Side-chain swaps in a minibinder against 8-oxo-dGTP diphosphatase

Target, 8-oxo-dGTP diphosphatase from Alteromonadales: MTSIIVNVAVGVIKKNNALFICKRANDQHQGGLWEFPGGKIEAGESVFRALKRELQEEIGITIFSSSELLTIKHDYDDKTVKLNVHVVSNFSGEAHGAEGQDNAWVSIDELDNYEFPAANVDIISAIKAKYI

Starting minibinder, 81 residues: QKRLSSAELKLLEFEKQHVESVKQFESELLRKLQEIEEAERRGASEEEQREAVEEFMNAQRDFEEFQRDAARMLEKLRAQQ

Computed backbone of the complex, before any changes:
Amino acid sequence: MTSIIVNVAVGVIKKNNALFICKRANDQHQGGLWEFPGGKIEAGESVFRALKRELQEEIGITIFSSSELLTIKHDYDDKTVKLNVHVVSNFSGEAHGAEGQDNAWVSIDELDNYEFPAANVDIISAIKAKYI
Amino acid sequence: QKRLSSAELKLLEFEKQHVESVKQFESELLRKLQEIEEAERRGASEEEQREAVEEFMNAQRDFEEFQRDAARMLEKLRAQQ
Repeated sequence: MTSIIVNVAVGVIKKNNALFICKRANDQHQGGLWEFPGGKIEAGESVFRALKRELQEEIGITIFSSSELLTIKHDYDDKTVKLNVHVVSNFSGEAHGAEGQDNAWVSIDELDNYEFPAANVDIISAIKAKYI
Repeated sequence: QKRLSSAELKLLEFEKQHVESVKQFESELLRKLQEIEEAERRGASEEEQREAVEEFMNAQRDFEEFQRDAARMLEKLRAQQ
């Protein structure tokens, strides 16, 4: 099996009991899918440094730390995507859609009211297991 | 009823988060060190052992970056008092 591995950093931004989520710009418009902010990890970056770069660009916050929640692998025809999911609770600035994306702060017990990609189901489960 | 200024509240909150962040970094460093030791114990490949060392060094670099960023933020917040 020949595969290219793409490492992605995913930030679960937590303030009190609420999480910051963003709406995908490239998904189907009807019903829209939500996701946690993040992006590809570049060569030589740790997950934390990738999150620091991506979260500043996407939601306008400066993070000071992050902690590992889980790592998820998804196999596709031409690649394997690894989601390196961290929780971020220590940050400055006000999270917003710095790229124009729709966004929301959502309490953990209301996450089921939002549609996430099927690939992210384990992220939701891990959040609930840790904080409920 | 005691009131804290906006500047005092920001400093106190950051100091609380700072303590928690230090704990997080220290826990991560310990875990990465244990992973190096476990890779050596089980006779992992040279590549796996090198990767474990790189992960530890990345965690060290991240902690150093946090210390610099946090020091600048604390200085800024304390100057607002």

The binder lays two helices across the target. Helix 1 meets the target's loop residues Phe64, Ser65 and Asn90. Helix 2 also reaches Phe64, and faces Ser46 and the adjoining target helix bearing Phe48, Arg49 and Lys52. All structures and outcomes here are computer predictions, not measurements. Each trial makes swaps in the incumbent, the best binder so far, and is compared with it.

Trial 1. Asp62 to Glu, on helix 2, has a strongly negative predicted effect. Asp62 hydrogen-bonds to the target's Ser46, rests against Phe48 and forms a salt bridge with Arg49, whereas the variant cannot be placed reliably. The charge is unchanged, so the extra methylene probably pushes the carboxylate out of position.

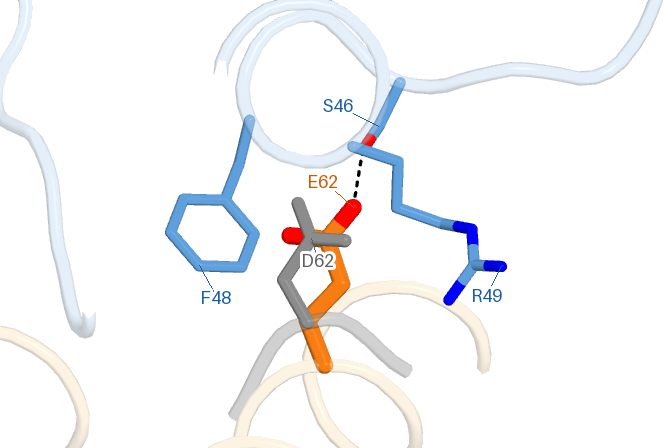
Asp62 to Glu beside the target's Ser46, Phe48 and Arg49, with the old side chain gray, the new one orange and target residues blue. Dashes in these pictures mark polar contacts in a single prediction; the text goes by what most predictions agree on, which may be fewer bonds.

Trial 2. Phe25 to His, on helix 1, gives a better predicted binder. Phe lies against the target's Ser65. His keeps that contact, reaches Phe48 and hydrogen-bonds to the backbone of Phe64, while binder Gln17, Ser21 and Gln24 also gain contacts. A ring with polar nitrogens seems to suit a spot offering both an aromatic neighbor and exposed backbone. This becomes the incumbent.

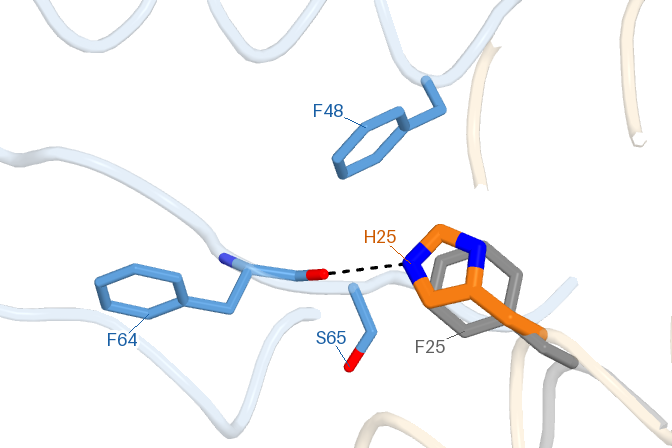
Phe25 to His, with the target's Phe48, Phe64 and Ser65.

Trial 3. With Phe14 to Asp and Met73 to Lys, predicted affinity is much lower. The original residues, one on each helix, both cover the target's Phe64, and the variant has no dependable binding geometry. Putting charges around that ring plausibly costs hydrophobic contact, though either swap could be responsible.

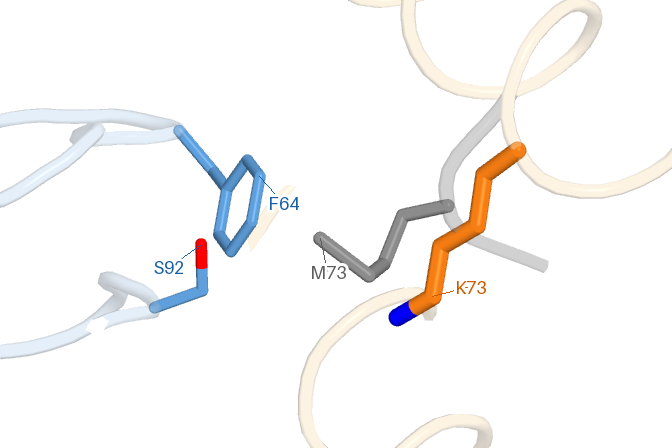
Met73 to Lys, with the target's Phe64 and Ser92.

Trial 4. Glu20 to Val, Arg31 to Lys, Asn58 to Thr and Met73 to Arg make a far poorer predicted binder. In the incumbent, Glu20 grazes the target's Asn90, Arg31 pairs with Glu68, Asn58 hydrogen-bonds to Arg49 and Met73 touches Phe64. The variant's placement is uncertain. A positive charge at binder position 73 recurs from trial 3, making it a suspect, but only one of several.

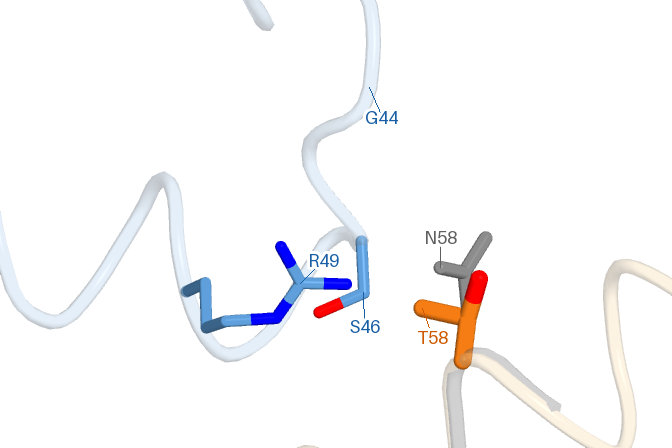
Asn58 to Thr, laid onto the incumbent's pose, with the target's Gly44, Ser46 and Arg49.

Trial 5. For Gln17 to His, Glu20 to Gln, Asp62 to Phe and Phe66 to Val, the predicted effect is strongly negative. No trustworthy complex emerges. Phe cannot reproduce Asp62's polar bonds to the target's Ser46 and Arg49, and Val offers target Phe64 less surface than Phe66 does. Either could matter, as could disturbing Gln17's hydrogen bond to the target's Phe91 backbone.

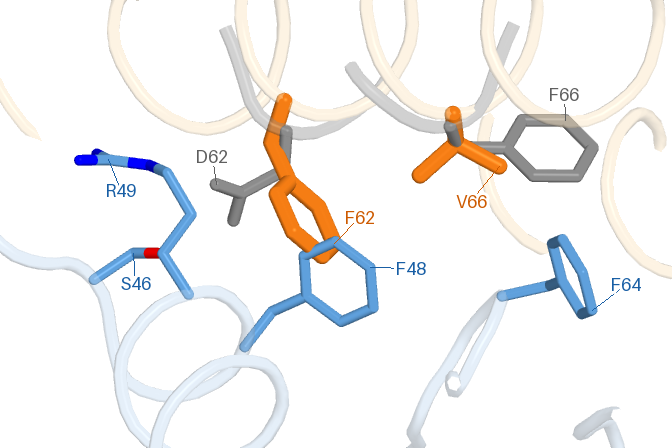
Asp62 to Phe and Phe66 to Val, laid onto the incumbent's pose, with the target's Ser46, Phe48, Arg49 and Phe64.

Trial 6. Gln17 to Met and Gln24 to Ile, both on helix 1, give higher predicted affinity. Met17 trades the hydrogen bond to the target's Phe91 backbone for snug contact with that residue, and still touches Asn90. Ile24 stays against target Ser65 without Gln's hydrogen bond. Binder Met73 loosens its hold on Phe64. Nonpolar coverage may be worth more here than exposed hydrogen bonds, which compete with water. Both swaps are carried forward.

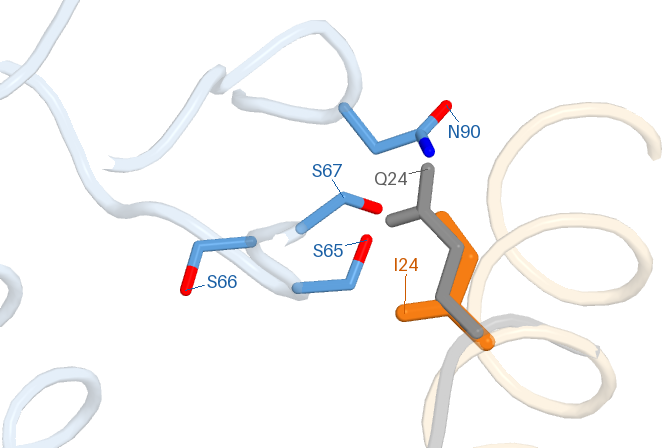
Gln24 to Ile, with the target's Ser65, Ser66, Ser67 and Asn90.

Trial 7. Ser21 to Tyr, Arg61 to Thr, Asp62 to Phe and Asp69 to Asn yield much lower predicted affinity. The variant finds no convincing position on the target. It lacks the carboxylates that pair with target Arg49 and Lys52, and puts a bulky ring where little Ser21 fits against Phe64 and Ser65. Lost charge pairing and crowding are both plausible causes.

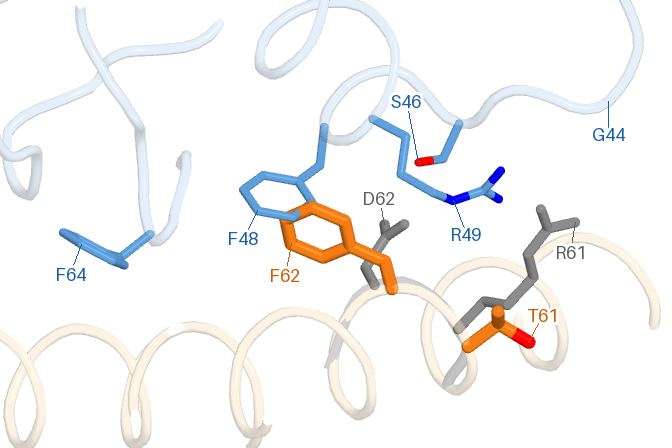
Asp62 to Phe and Arg61 to Thr, laid onto the incumbent's pose, with the target's Gly44, Ser46, Phe48, Arg49 and Phe64.

Trial 8. Ser21 to Thr with Ile24 to Asp is a far poorer predicted binder. Thr21 still touches the target's Phe64 but loses the hydrogen bond to Ser65. Asp24 makes new hydrogen bonds to target Ser65, Ser67 and Asn90, yet binder Phe14, Met17 and His25 lose contact with Phe64, Phe91 and Phe48, respectively. The new bonds may not repay the lost aromatic contacts and the cost of stripping water from a carboxylate.

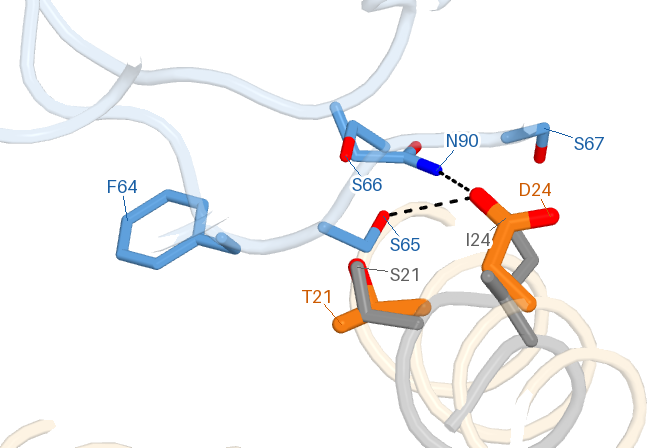
Ile24 to Asp and Ser21 to Thr, with the target's Phe64, Ser65, Ser66, Ser67 and Asn90.

Trial 9. The predicted effect of Ile24 to Lys, Arg61 to Ser, Glu65 to Gln and Ala70 to Val is strongly negative. Lys24 still meets the target's Ser65, and Val70, like Ala, only brushes Phe64. The clearer losses are on the target helix: Ser61 hardly reaches Arg49, and Gln65 leaves Arg49 and touches Lys52 without a salt bridge. Weaker engagement there may explain the drop, although the charge at binder position 24 could contribute.

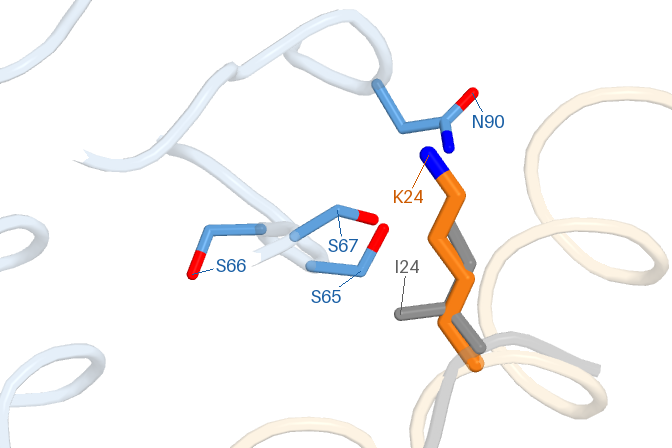
Ile24 to Lys, with the target's Ser65, Ser66, Ser67 and Asn90.

Trial 10. Leu9 to Arg, on helix 1, leaves predicted affinity about the same. Neither side chain makes lasting contact with the target, which probably explains why so different a residue is tolerated. The incumbent keeps Leu9.

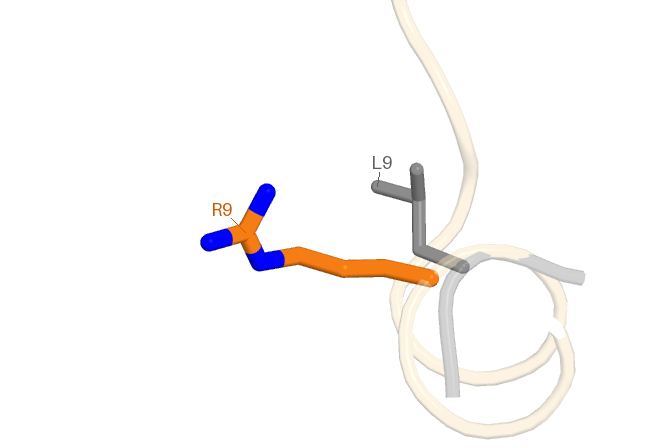
Leu9 to Arg, with no target residue close enough to draw.

Trial 11. Asp62 to Leu has a strongly negative predicted effect, and the complex can no longer be modelled with confidence. Leu is branched like Asp and might suit the target's Phe48, but it cannot bond to Ser46 or Arg49. Taken with trial 1, this suggests the position needs both Asp's polar chemistry and its short reach.

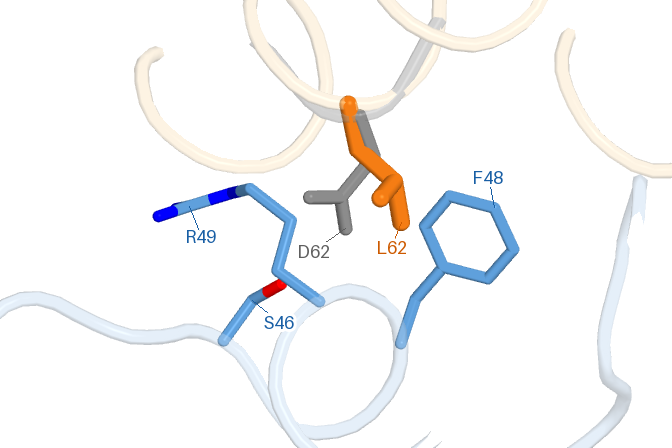
Asp62 to Leu, laid onto the incumbent's pose, with the target's Ser46, Phe48 and Arg49.

Trial 12. With Phe14 to Arg and Met17 to Gly, the predicted effect is roughly neutral. The old contacts with the target's Phe64 and Phe91 give way to hydrogen bonds, from Arg14 to Asn90 and the Phe91 backbone, and from Gly17's backbone to Asn90. Binder Ser21 also bonds to Asn90, and Met73 returns to Phe64. A polar network can apparently substitute for packing here, so Phe14 is not indispensable. Neither swap is kept.

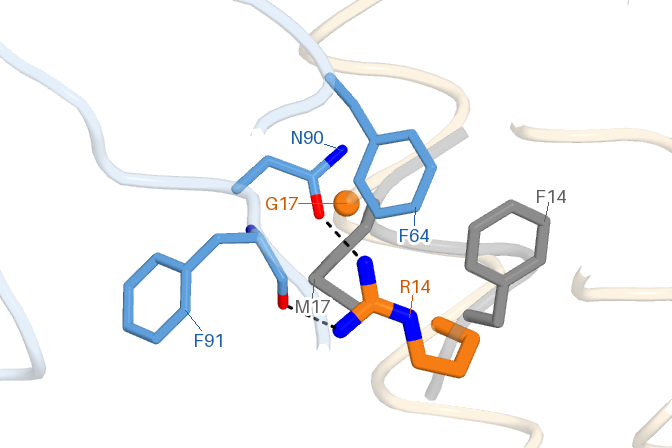
Phe14 to Arg and Met17 to Gly, with the target's Phe64, Asn90 and Phe91.

Trial 13. Arg31 to Ile, Phe66 to Met, Asp69 to Glu and Met73 to Phe make an about equally good predicted binder. Met66 still covers the target's Phe64, Glu69 keeps the Lys52 salt bridge, and Phe73 spreads over Thr62, Phe64 and Ser92. Against that, binder position 31 loses its salt bridge to target Glu68, binder Glu65 loses its bridge to Lys52, and Ser21 its hydrogen bond to target Ser65. Gains and losses seem to cancel, and the incumbent stands.

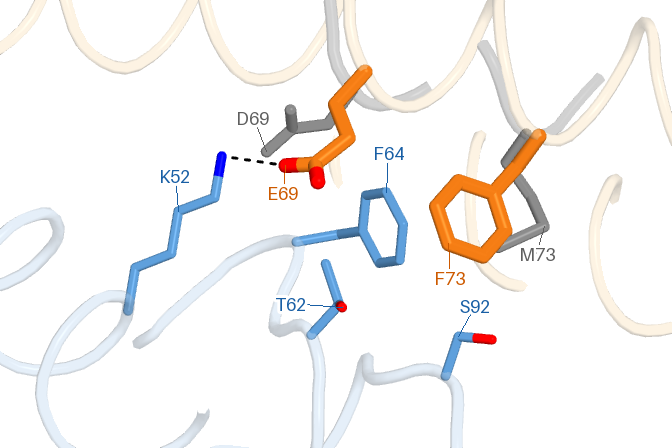
Asp69 to Glu and Met73 to Phe, with the target's Lys52, Thr62, Phe64 and Ser92.

Trial 14. Glu20 to Lys, Asn58 to Gln, Asp62 to Glu and Phe66 to Leu give much lower predicted affinity. The variant has no reliable fit. Both Asn58 and Asp62, which bond to the target's Arg49, grow longer here. Since Glu62 alone causes a comparable loss in trial 1, this says little about the other swaps.

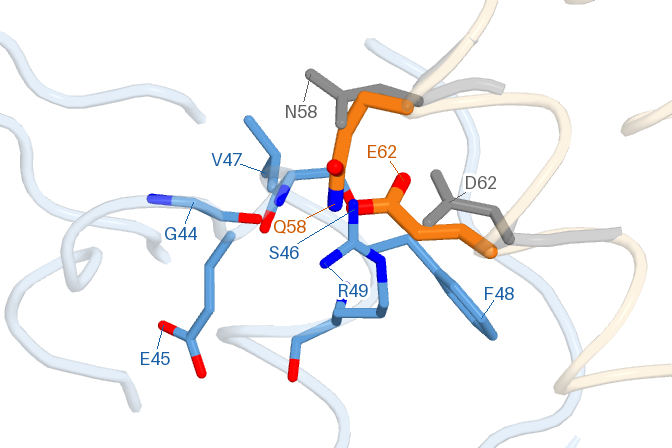
Asp62 to Glu and Asn58 to Gln, laid onto the incumbent's pose, with the target's Gly44, Glu45, Ser46, Val47, Phe48 and Arg49.

Trial 15. Ala70 to Ile and Met73 to Asn, on helix 2, produce a poorer predicted binder. Ile70 loses Ala's faint contact with the target's Phe64, and Asn73 skims that ring but no longer Ser92. Helix 1 actually gains contacts, so these small changes do not clearly explain the result.

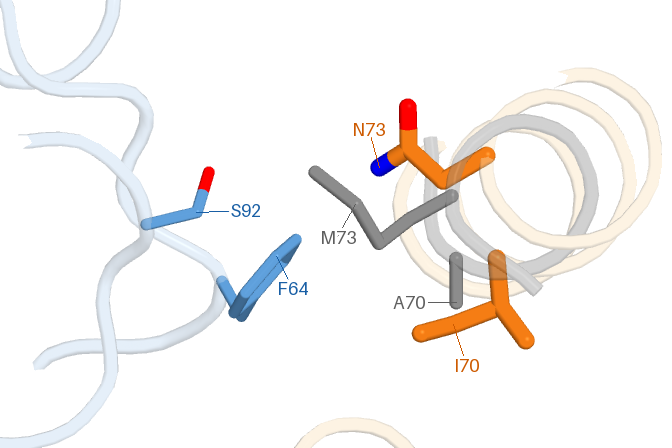
Met73 to Asn and Ala70 to Ile, with the target's Phe64 and Ser92.

Trial 16. For Arg31 to Lys, Glu47 to Gly, Glu64 to Pro and Glu65 to Asp, the predicted effect is positive. Asp65 keeps Glu's contact with the target's Arg49 and its salt bridge to Lys52. Lys31 gives up the salt bridge to target Glu68, while binder Glu28 now lies against Ser67 and hydrogen-bonds to the Glu68 backbone. Binder positions 47 and 64 have no stable target contact before or after. Gly and Pro usually destabilize helices and might shift how helix 2 sits, but no swap can be credited individually. All four enter the incumbent.

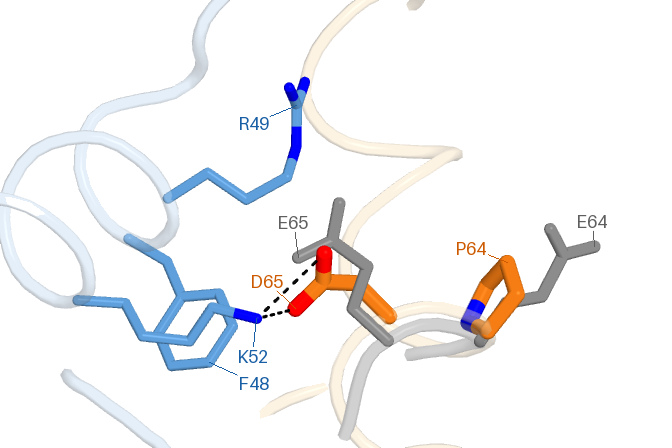
Glu65 to Asp and Glu64 to Pro, with the target's Phe48, Arg49 and Lys52.

Trial 17. Glu20 to Ser leaves predicted affinity essentially unchanged. Glu only grazes the target's Asn90, whereas Ser20 hydrogen-bonds to it, as does neighboring Ser21. Such bonds at the interface's edge may do little more than replace bonds to water. Glu20 stays.

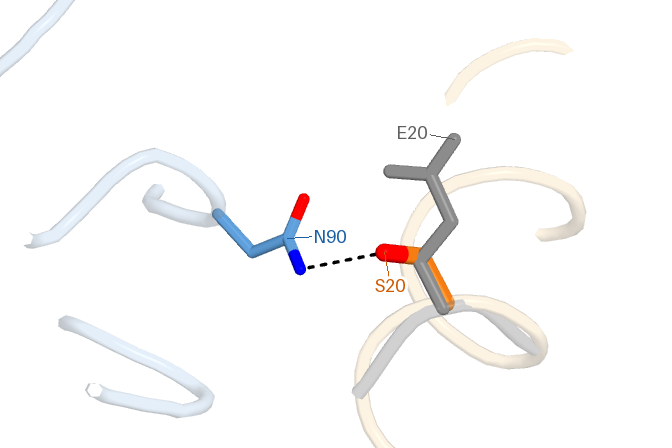
Glu20 to Ser, with the target's Asn90.

Trial 18. Glu28 to Phe, Asn58 to Leu, Arg61 to Leu and Met73 to Phe make a far poorer predicted binder. Phe28 loses the contacts with the target's Ser67 and Glu68, Leu58 draws back from Gly44 and Glu45, and Phe73 does not hold Phe64. Leu61 removes a like-charge pairing with Arg49 and bonds to it through the backbone, but the salt bridges from binder Glu51 and Glu55 to target Lys82 disappear. These hydrophobic replacements seem ill suited, as a group, to the site's polar margins.

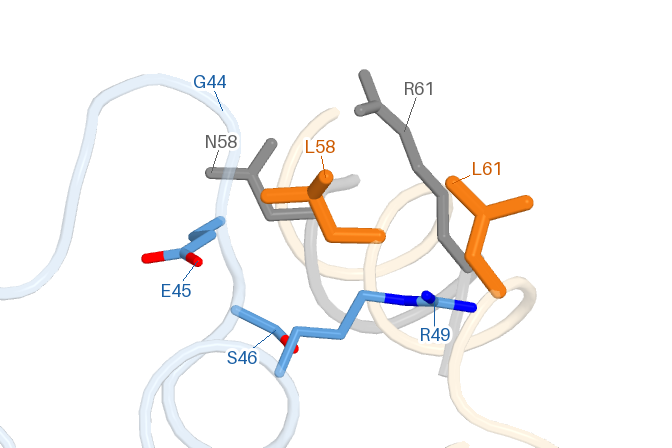
Asn58 to Leu and Arg61 to Leu, with the target's Gly44, Glu45, Ser46 and Arg49.

The best design is the incumbent from trial 16, a far better predicted binder than the start, with a confidently modelled interface. It carries Met17, Ile24, His25, Lys31, Gly47, Pro64 and Asp65.

Final sequence: QKRLSSAELKLLEFEKMHVESVKIHESELLKKLQEIEEAERRGASEGEQREAVEEFMNAQRDFPDFQRDAARMLEKLRAQQ

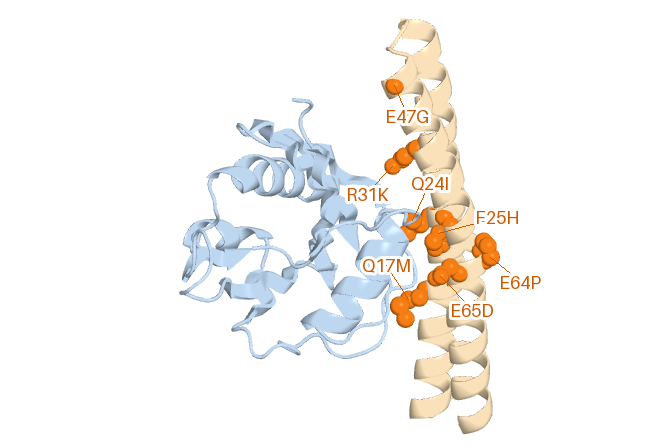
The final complex, with the target pale blue, the binder pale orange and side chains that differ from the start as orange spheres.

The predictions favor hydrophobic cover for the target's Phe64, with acidic side chains facing its basic residues. The clearest preference is for Asp at binder position 62, against target Ser46, Phe48 and Arg49; Glu and Leu are each enough to disrupt the predicted complex. Acids at binder positions 65 and 69 pair with target Lys52 and appear more forgiving about length, while Glu51 and Glu55 reach Lys82. Binder Phe14, Phe66 and Met73 surround Phe64, with some room for substitution. On helix 1, the predictions favor His25 for its ring and its bond to the target backbone, a small Ser21, and the nonpolar pair Met17 and Ile24.

Above all, the predictions argue against replacing Asp62. On weaker evidence, from combined swaps, they also disfavor charge at binder position 24, positive charge at 73, larger residues at 21, neutral amides at 65 and 69, and replacing Asn58 or Arg61. Extra hydrogen bonds to the target's Asn90 bring no predicted gain in themselves.